Mutational analysis of a nanobody designed against a YCII-related domain-containing protein

Target, a YCII-related domain-containing protein from Alphaproteobacteria: MALLSEGQHLFVAELSYLAPMEEVDALIGPHRAFLKDQYAAGHFLASGAKVPRDGGVIIAIGTDIEEIEALFRLDPFYTSGVAQYRVIEFNPTMVADGLR

Starting nanobody (VHH): QLQLVESGGGLVQAGGSMRLSCAASGSVSNKVYGWHRQAPGKQRELVAAIASRFTYYDDSVKGRFTISRDNTKNTVYLQMNSLKVEDTAVYYCARIGPPGRGYDYWGQGTQVTVSS

The predicted pose of the binder on its target:
């Protein structure tokens, strides 16, 4: 099955920490549970820590930036106040073999 | 100023169902709302949250609880099925504030007591 369908966009979400790493690390479990749910629902394509680790990046699939931004506000990192998101939407006119 | 008023709590037997309501004094569309609960002697925990068409559930309630909203009534709901004694708690409706503030508006809470 294709991971990207016609009309879908990709969303690059940069997650930036607003709290010391100790507070962020205490919430990694709930954060990963949130991610797992979104991967299972087909909303997320990839995610990981930034290098160097001062935040993270999540790649999401969707059609509406307002909806995708609402989705990220459900992340325990955001709801606990330890992180914020900046989201860039793009139309993937070229993709690697296997994504479509 | 946003006000949140919970209702619908009470006493229910294990295995039963109950629906909580959270009436907001302003629009609920495009906002993130969550239901939290606090059992005696425990810390408050997020149970479920809703943002637009997306929902989140704690593992302890997945498959049993459903969060929803009605934008025309400015109301957020928590449908609780297959209730267990462990679900006994005060349930709070809350709204997410700006980045870095977490949940910054809270209702007064409604008691849910599940008897065996």

The site is a largely helical surface of the target. In the starting complex, nanobody CDR2 residue A51 rests on target A70 and L74, and F54 lies against target H43, E67 and L71. Target E67 also forms a hydrogen bond with nanobody S52 and a salt bridge with R53. CDR1 residue V32 meets target R73, and framework K62 pairs with target D37. In CDR3, I96 contacts target Y78 and T79, and Y103 contacts target T79.

All structures and binding outcomes here are computational estimates, and none has been measured. Residues are numbered sequentially along each chain, not by an antibody scheme. Each mutant is made from, and compared with, the parent sequence, meaning the best design at that point.

(1) The modeled complex suggests that I50F with F54M greatly loosens binding to the target. In the parent CDR2, I50 only grazes target L74, whereas the F54 ring lies against target H43, E67 and L71. The mutant cannot be placed reliably on the target. Trading a flat ring for a flexible chain may cost packing, and added bulk at 50 may disturb CDR2, but the effects cannot be separated. The starting sequence remains the parent.

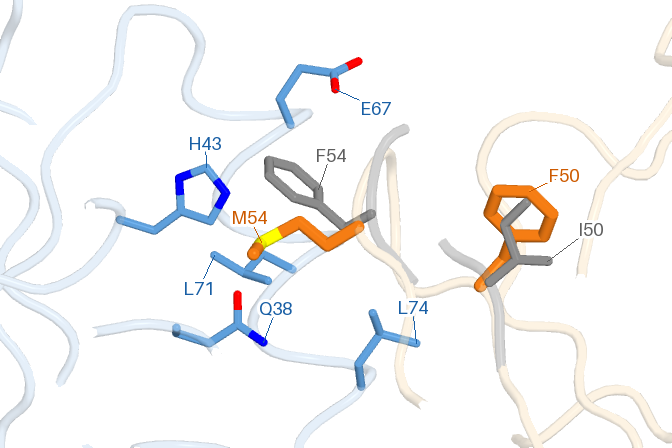
F54M and I50F laid onto the parent pose near target H43, E67, L71 and L74, with old side chains in gray, new ones in orange and target residues in blue. Throughout, dashed lines are the polar contacts of just the one model drawn; the text follows the consensus of the predictions, so the two can differ.

(2) The model indicates that P99T with R101P strengthens the interface. At the first of these CDR3 positions, P99 brushes target L18, Y78 and Q84, while T99 makes no lasting contact. R101 scarcely reaches target G81, but P101 settles against target L18, Y78, G81, A83 and Q84. The backbones of nanobody G100 and G102 gain hydrogen bonds to target Y78, and nanobody Y56 gains contact with target L74. A compact, rigid proline at 101 plausibly suits this partly nonpolar patch and orders the loop, although removing the proline at 99 may also help. Both mutations are carried forward.

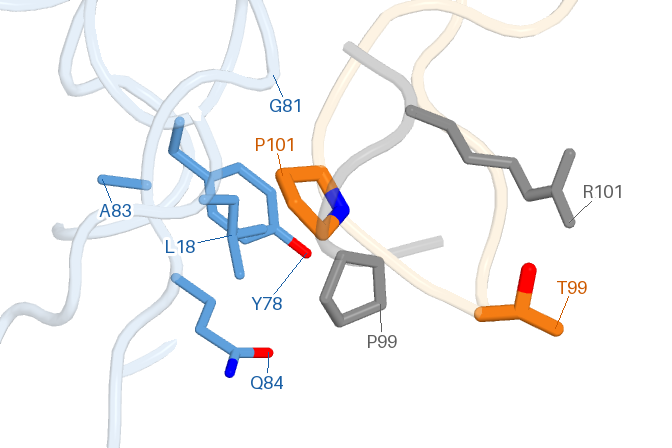
R101P and P99T near target L18, Y78, G81, A83 and Q84, with the earlier nanobody laid onto the mutant pose.

(3) All told, the S52R, Y56A, G100S, P101W mutant is predicted to bind much more weakly. In the parent, S52 hydrogen-bonds to target E67, Y56 covers target F34, L74 and P76, the G100 backbone bonds to target Y78, and P101 fills the adjoining patch. No dependable complex emerges for the mutant. Alanine removes an aromatic surface and tryptophan may be too large for the proline site, but no single mutation can be blamed. The parent is retained.

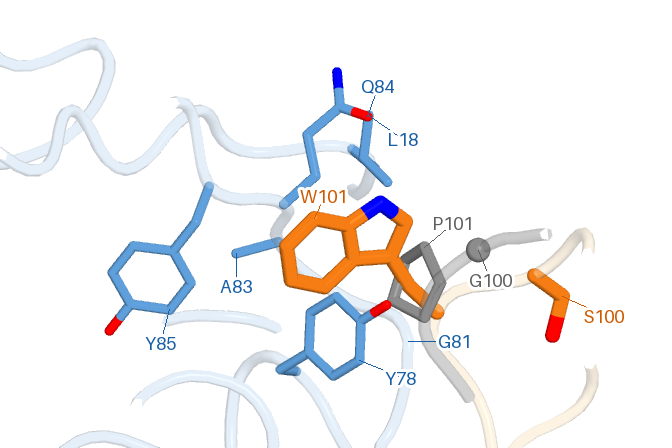
P101W and G100S laid onto the parent pose beside target L18, Y78, G81, A83 and Q84.

(4) Relative to the parent sequence, the S52V, T55L, Y56F, P101L mutant is expected to bind far less tightly. Its position on the target is uncertain, so only the old contacts are available. Valine lacks the hydroxyl through which S52 bonds to target E67, and leucine lacks the backbone constraint of P101 beside target Y78. Either loss could matter. T55 only skims target L74, and Y56F preserves the ring that meets target F34, L74 and P76. None of these mutations is kept.

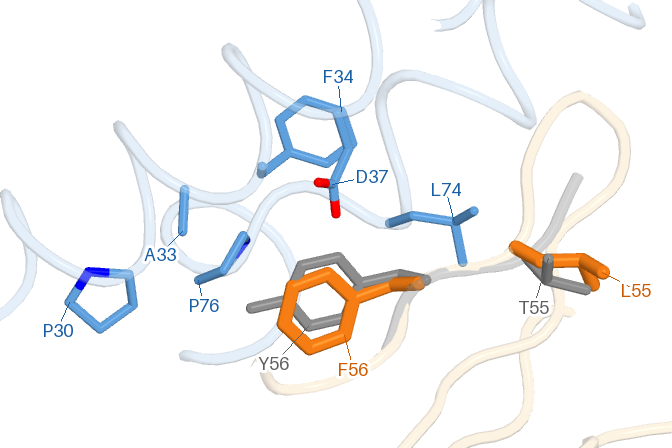
Y56F and T55L superimposed on the parent pose, with target F34, D37, L74 and P76.

(5) Modeling suggests that V32L, A51D, T99P and P101R together loosen binding sharply. The parent sets V32 against target R73, A51 against target A70 and L74, and P101 against the patch around target Y78, while T99 has no stable partner. The mutant adopts no convincing binding mode. It reverses the CDR3 changes of mutant 2 and also puts a carboxylate where a methyl group faced nonpolar target side chains, probably at a cost in desolvation. The parent is unchanged.

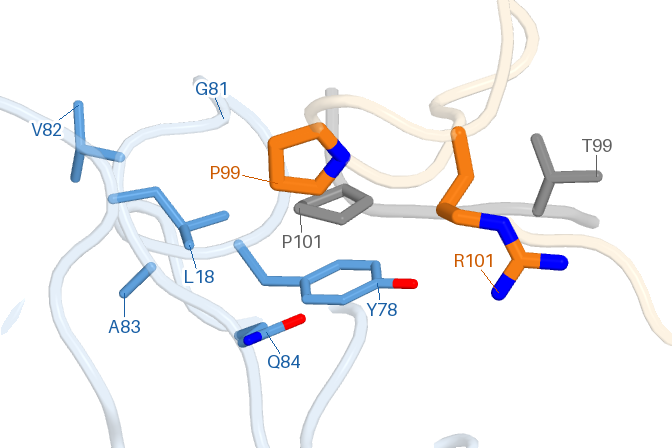
P101R and T99P laid onto the parent pose near target L18, Y78, G81 and Q84.

(6) According to the model, A51M with G100W severely weakens the interface. Both replace very small residues close to the target: A51 sits on target A70 and L74, and the G100 backbone bonds to target Y78. The mutant has no trustworthy placement from which to read new contacts. Crowding at either position is a reasonable inference, as is a loss of glycine flexibility in CDR3. Neither mutation is adopted.

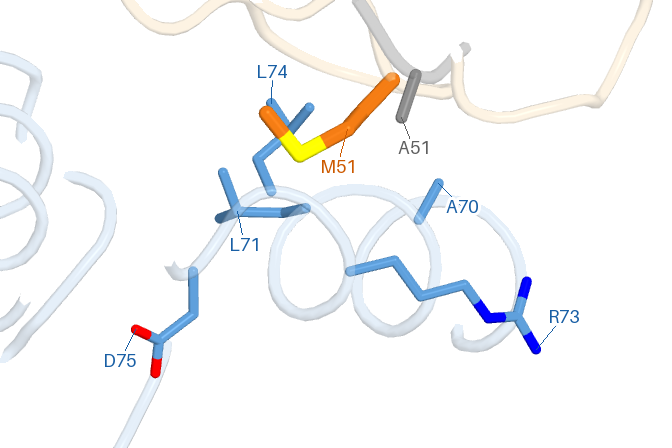
A51M superimposed on the parent pose among target A70, L71, R73 and L74.

(7) Overall, the A51S, S52G, Y56F, G100S mutant is predicted to bind more strongly. S51 keeps the contact of alanine with target L74 and adds a hydrogen bond to the backbone of target A70. G52 gives up the serine bond to target E67 and only brushes A70. F56 covers target F34, L74 and P76, as tyrosine does in the parent. S100 touches target Y78 lightly, without the backbone bond of G100, while nanobody Y103 gains a main-chain hydrogen bond with target T79. The new bonds may outweigh those lost, with serine at 51 adding polarity for little bulk, but the gain belongs to the set. All four mutations enter the parent sequence.

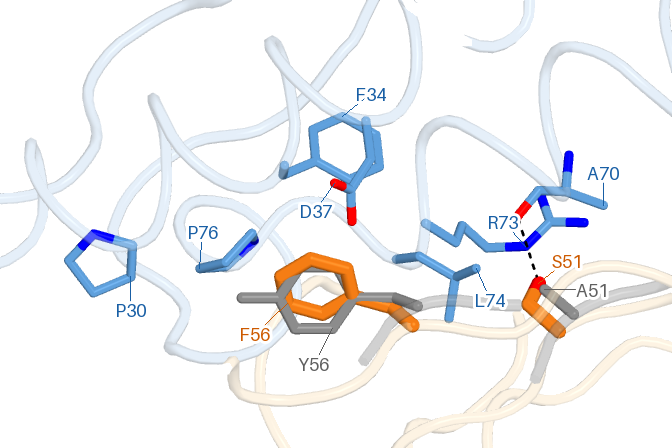
Y56F and A51S with target F34, A70, R73, L74 and P76.

(8) Compared with this parent, the K31Y, S51A, F56Y, P101R mutant is computed to bind far less tightly. Position 31 makes no steady contact with either side chain. A51 rests on target A70 and L74 without the serine hydrogen bond, and Y56 retains target L74 but not F34 or P76. R101 leaves target Y78, G81, A83 and Q84, instead contacting target L18 and bonding to its backbone. The main-chain bonds of nanobody G102 and Y103 to target Y78 and T79 also disappear. This is consistent with P101 holding CDR3 in register, although its share of the loss is not isolated. The parent stands.

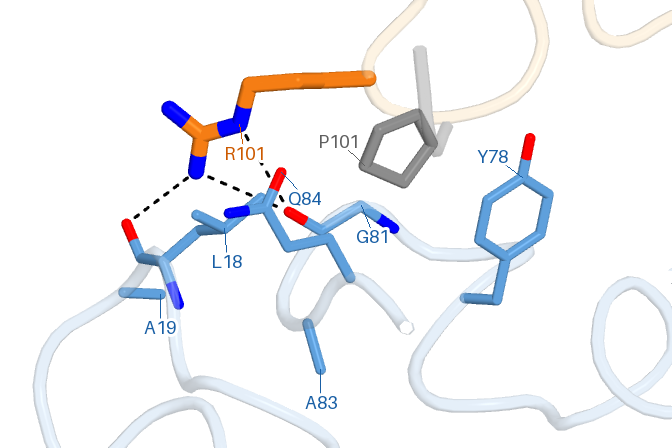
P101R with target L18, A19, Y78, G81, A83 and Q84.

(9) The modeled complex suggests that S51Y, versus the parent sequence, greatly loosens binding. Tyrosine spreads over target A70, R73 and L74, but the serine hydrogen bond to the A70 backbone is gone, and nanobody R53 no longer packs against target E67. The large ring probably keeps CDR2 from seating closely on the helix, so touching more of the target need not mean a better fit. S51 is retained.

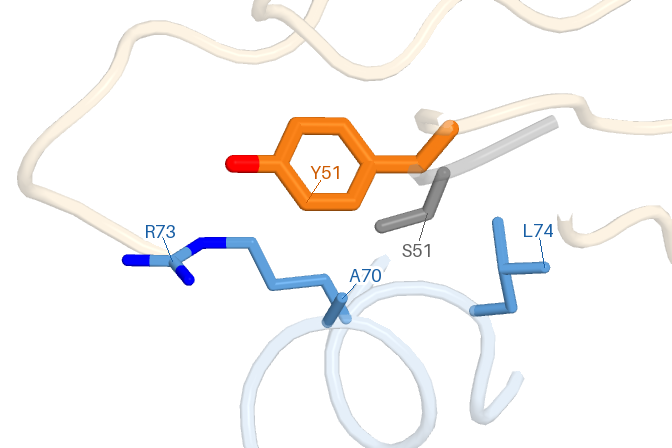
S51Y beside target A70, R73 and L74.

(10) The model indicates that I50V, S51I, G102A and Y103M together weaken the interface drastically. In the parent, I50 is marginal to target L74, S51 bonds to the backbone of target A70, and G102 and Y103 form main-chain bonds with target Y78 and T79, respectively. The Y103 side chain also leans on T79. No reliable arrangement is found for the mutant. Branched isoleucine adds bulk and removes the hydroxyl at 51, and alanine may restrict the backbone at 102, though neither explanation is tested separately. The mutations are discarded.

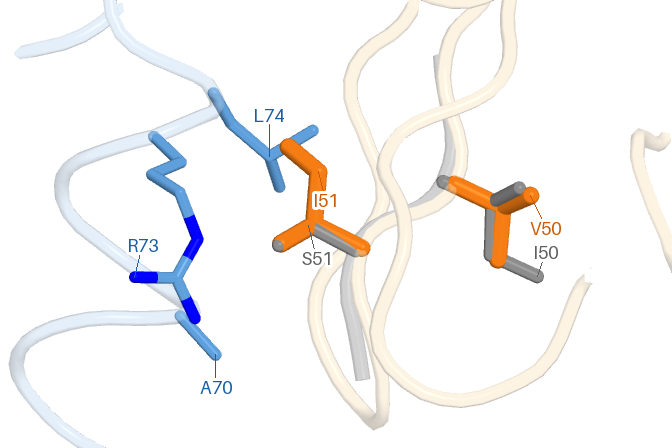
S51I and I50V laid onto the parent pose near target A70, R73 and L74.

(11) On balance, the I96D mutant is predicted to bind about as strongly as the parent. I96 makes nonpolar contact with target Y78 and T79, whereas D96 stays against Y78 and hydrogen-bonds to it. Elsewhere, nanobody F56 loses its packing with target F34, L74 and P76. The polar bond may offset these losses, but the contacts alone do not explain the even result. The parent keeps I96.

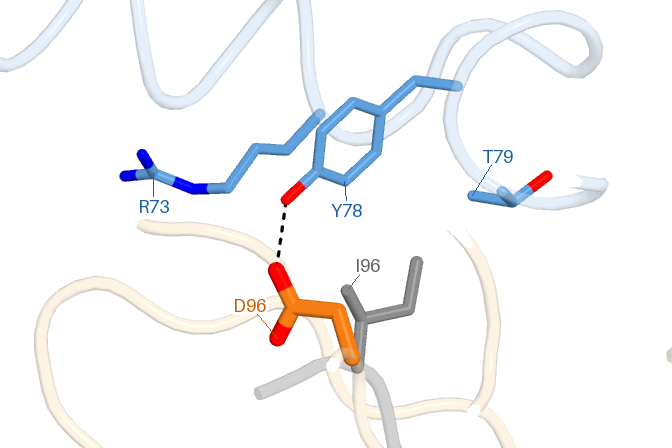
I96D with target R73, Y78 and T79.

(12) Set against the parent sequence, the F54V mutant is expected to bind much less tightly. F54 spans target H43, E67, A70 and L71. The shorter valine contacts target A70, L71 and L74 but no longer reaches H43 or E67. Nanobody S51 gains packing with target A70, while F56 loses target P76. Hydrophobicity alone appears insufficient at 54, where the reach and flat face of the ring probably matter. F54 is retained.

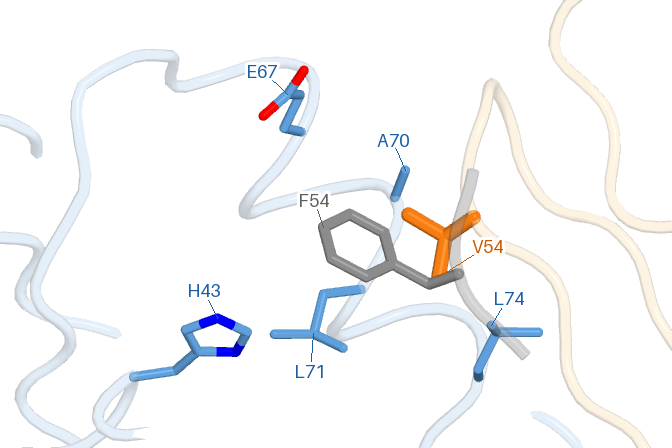
F54V among target H43, E67, A70, L71 and L74.

(13) Modeling suggests that G97S tightens binding to the target. G97 in CDR3 has no persistent contact, whereas S97 hydrogen-bonds through its backbone to target Y78. Nanobody framework residue L46 now meets target P76 and T79, and S51 packs against target A70. In exchange, nanobody R53 and F54 lose packing with target E67 and A70, respectively, and Y103 loses its main-chain bond with target T79. Because the new bond uses the backbone, serine may act by favoring a suitable loop conformation, being less flexible than glycine. G97S joins the parent sequence.

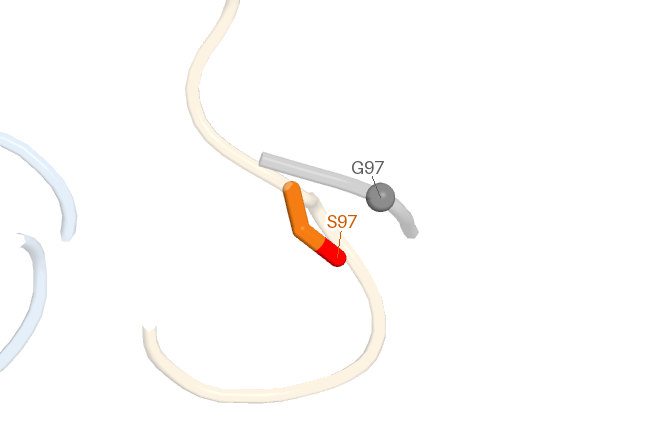
G97S, with no target residue near enough to be drawn.

(14) According to the model, R53E, F54V, I96Y and P101F together greatly weaken the interface. In the parent, R53 forms a salt bridge with target E67, F54 lies against target H43, E67 and L71, I96 meets target R73, Y78 and T79, and P101 occupies the patch around target Y78 and A83. The mutant's binding geometry is unresolved. Glutamate at 53 would face a like charge, F54V is already unfavorable alone, and the new aromatic rings may crowd CDR3. The parent is kept.

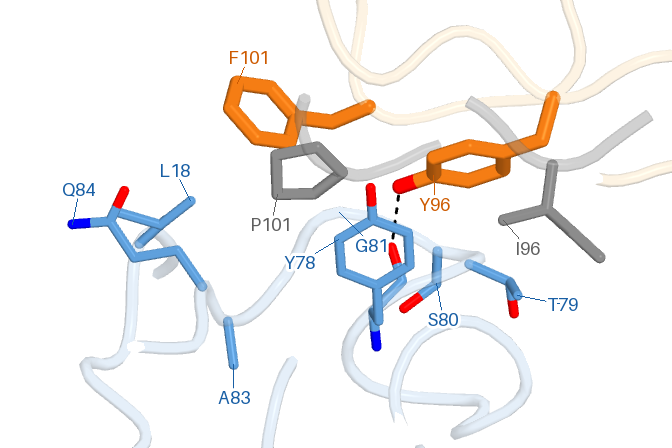
P101F and I96Y with target L18, Y78, T79, G81, A83 and Q84.

(15) All told, the F54L mutant is predicted to bind far more weakly. Leucine keeps target L71 but loses the phenylalanine contacts with target H43 and E67. Nanobody L46 also parts from target P76 and T79, and the T55 backbone loses a hydrogen bond to target Q38. Together with mutant 12, this suggests that the aromatic ring helps seat the nanobody as a whole in a way that smaller aliphatic side chains do not. F54 stays.

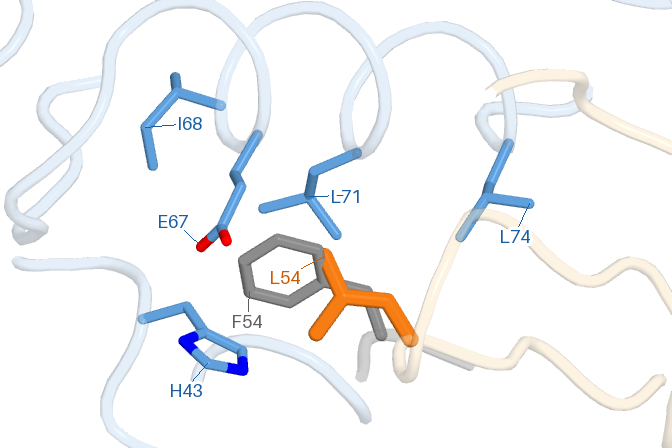
F54L among target H43, E67, I68, L71 and L74.

(16) Relative to the parent sequence, the Y57R, G102N mutant is computed to bind much less tightly. The Y57 backbone bonds to target D37, whereas R57 has no stable contact despite its complementary charge. G102 forms a main-chain bond with target Y78, whereas N102 merely grazes target G81. Nanobody P101 gains a main-chain bond with G81, and R53 and F54 regain packing with target E67 and A70. However, nanobody L46, T55 and F56 lose their contacts with target P76, Q38 and A33, respectively. Both mutated positions bind through the backbone, so altered local conformation is a plausible cause. Neither mutation is carried forward.

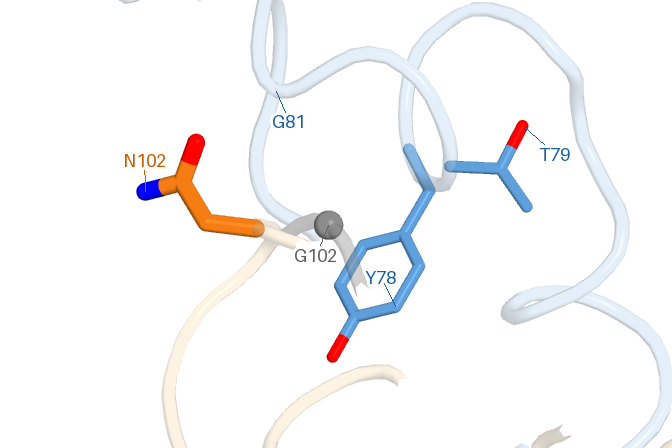
G102N beside target Y78, T79 and G81.

The best design overall is mutant 13, which carries A51S, S52G, Y56F, G97S, P99T, G100S and R101P. Its interface is modeled with confidence, and it is predicted to bind far better than the starting nanobody.

Final sequence: QLQLVESGGGLVQAGGSMRLSCAASGSVSNKVYGWHRQAPGKQRELVAAISGRFTFYDDSVKGRFTISRDNTKNTVYLQMNSLKVEDTAVYYCARISPTSPGYDYWGQGTQVTVSS

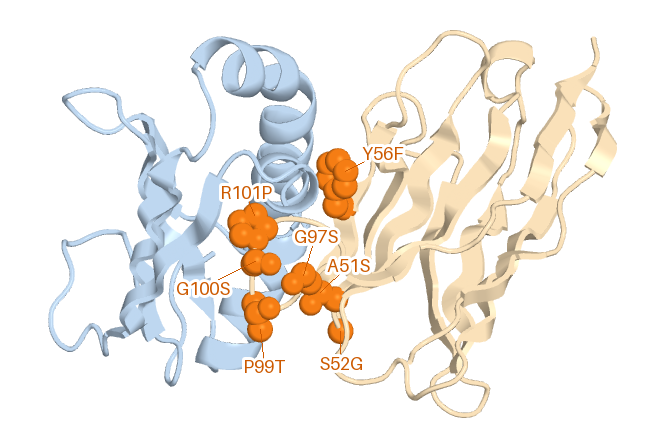
The whole final complex, with the target in pale blue, the nanobody in pale orange and side chains that differ from the start as orange spheres.

The predictions favor a binder that fits CDR2 closely against the target surface from E67 to L74 and arranges CDR3 around target Y78. In CDR2, they favor a small hydrogen-bonding serine at 51 and phenylalanine at 54, the choices best supported by single mutations. These are accompanied by a positive residue at 53 opposite target E67 and an aromatic ring at 56 over target F34, L74 and P76. In CDR3, they favor serine at 97 and, on evidence from combined mutations, proline at 101 and glycine at 102, with the backbones of 97, 100 and 102 bonding to target Y78. Position 96 accepts isoleucine or aspartate. In the final model, framework L46 adds packing, and D59 and K62 form salt bridges with target K36 and D37. The predictions disfavor bulk at 51 and aliphatic replacements at 54 and, less certainly, any replacement of P101 or G102.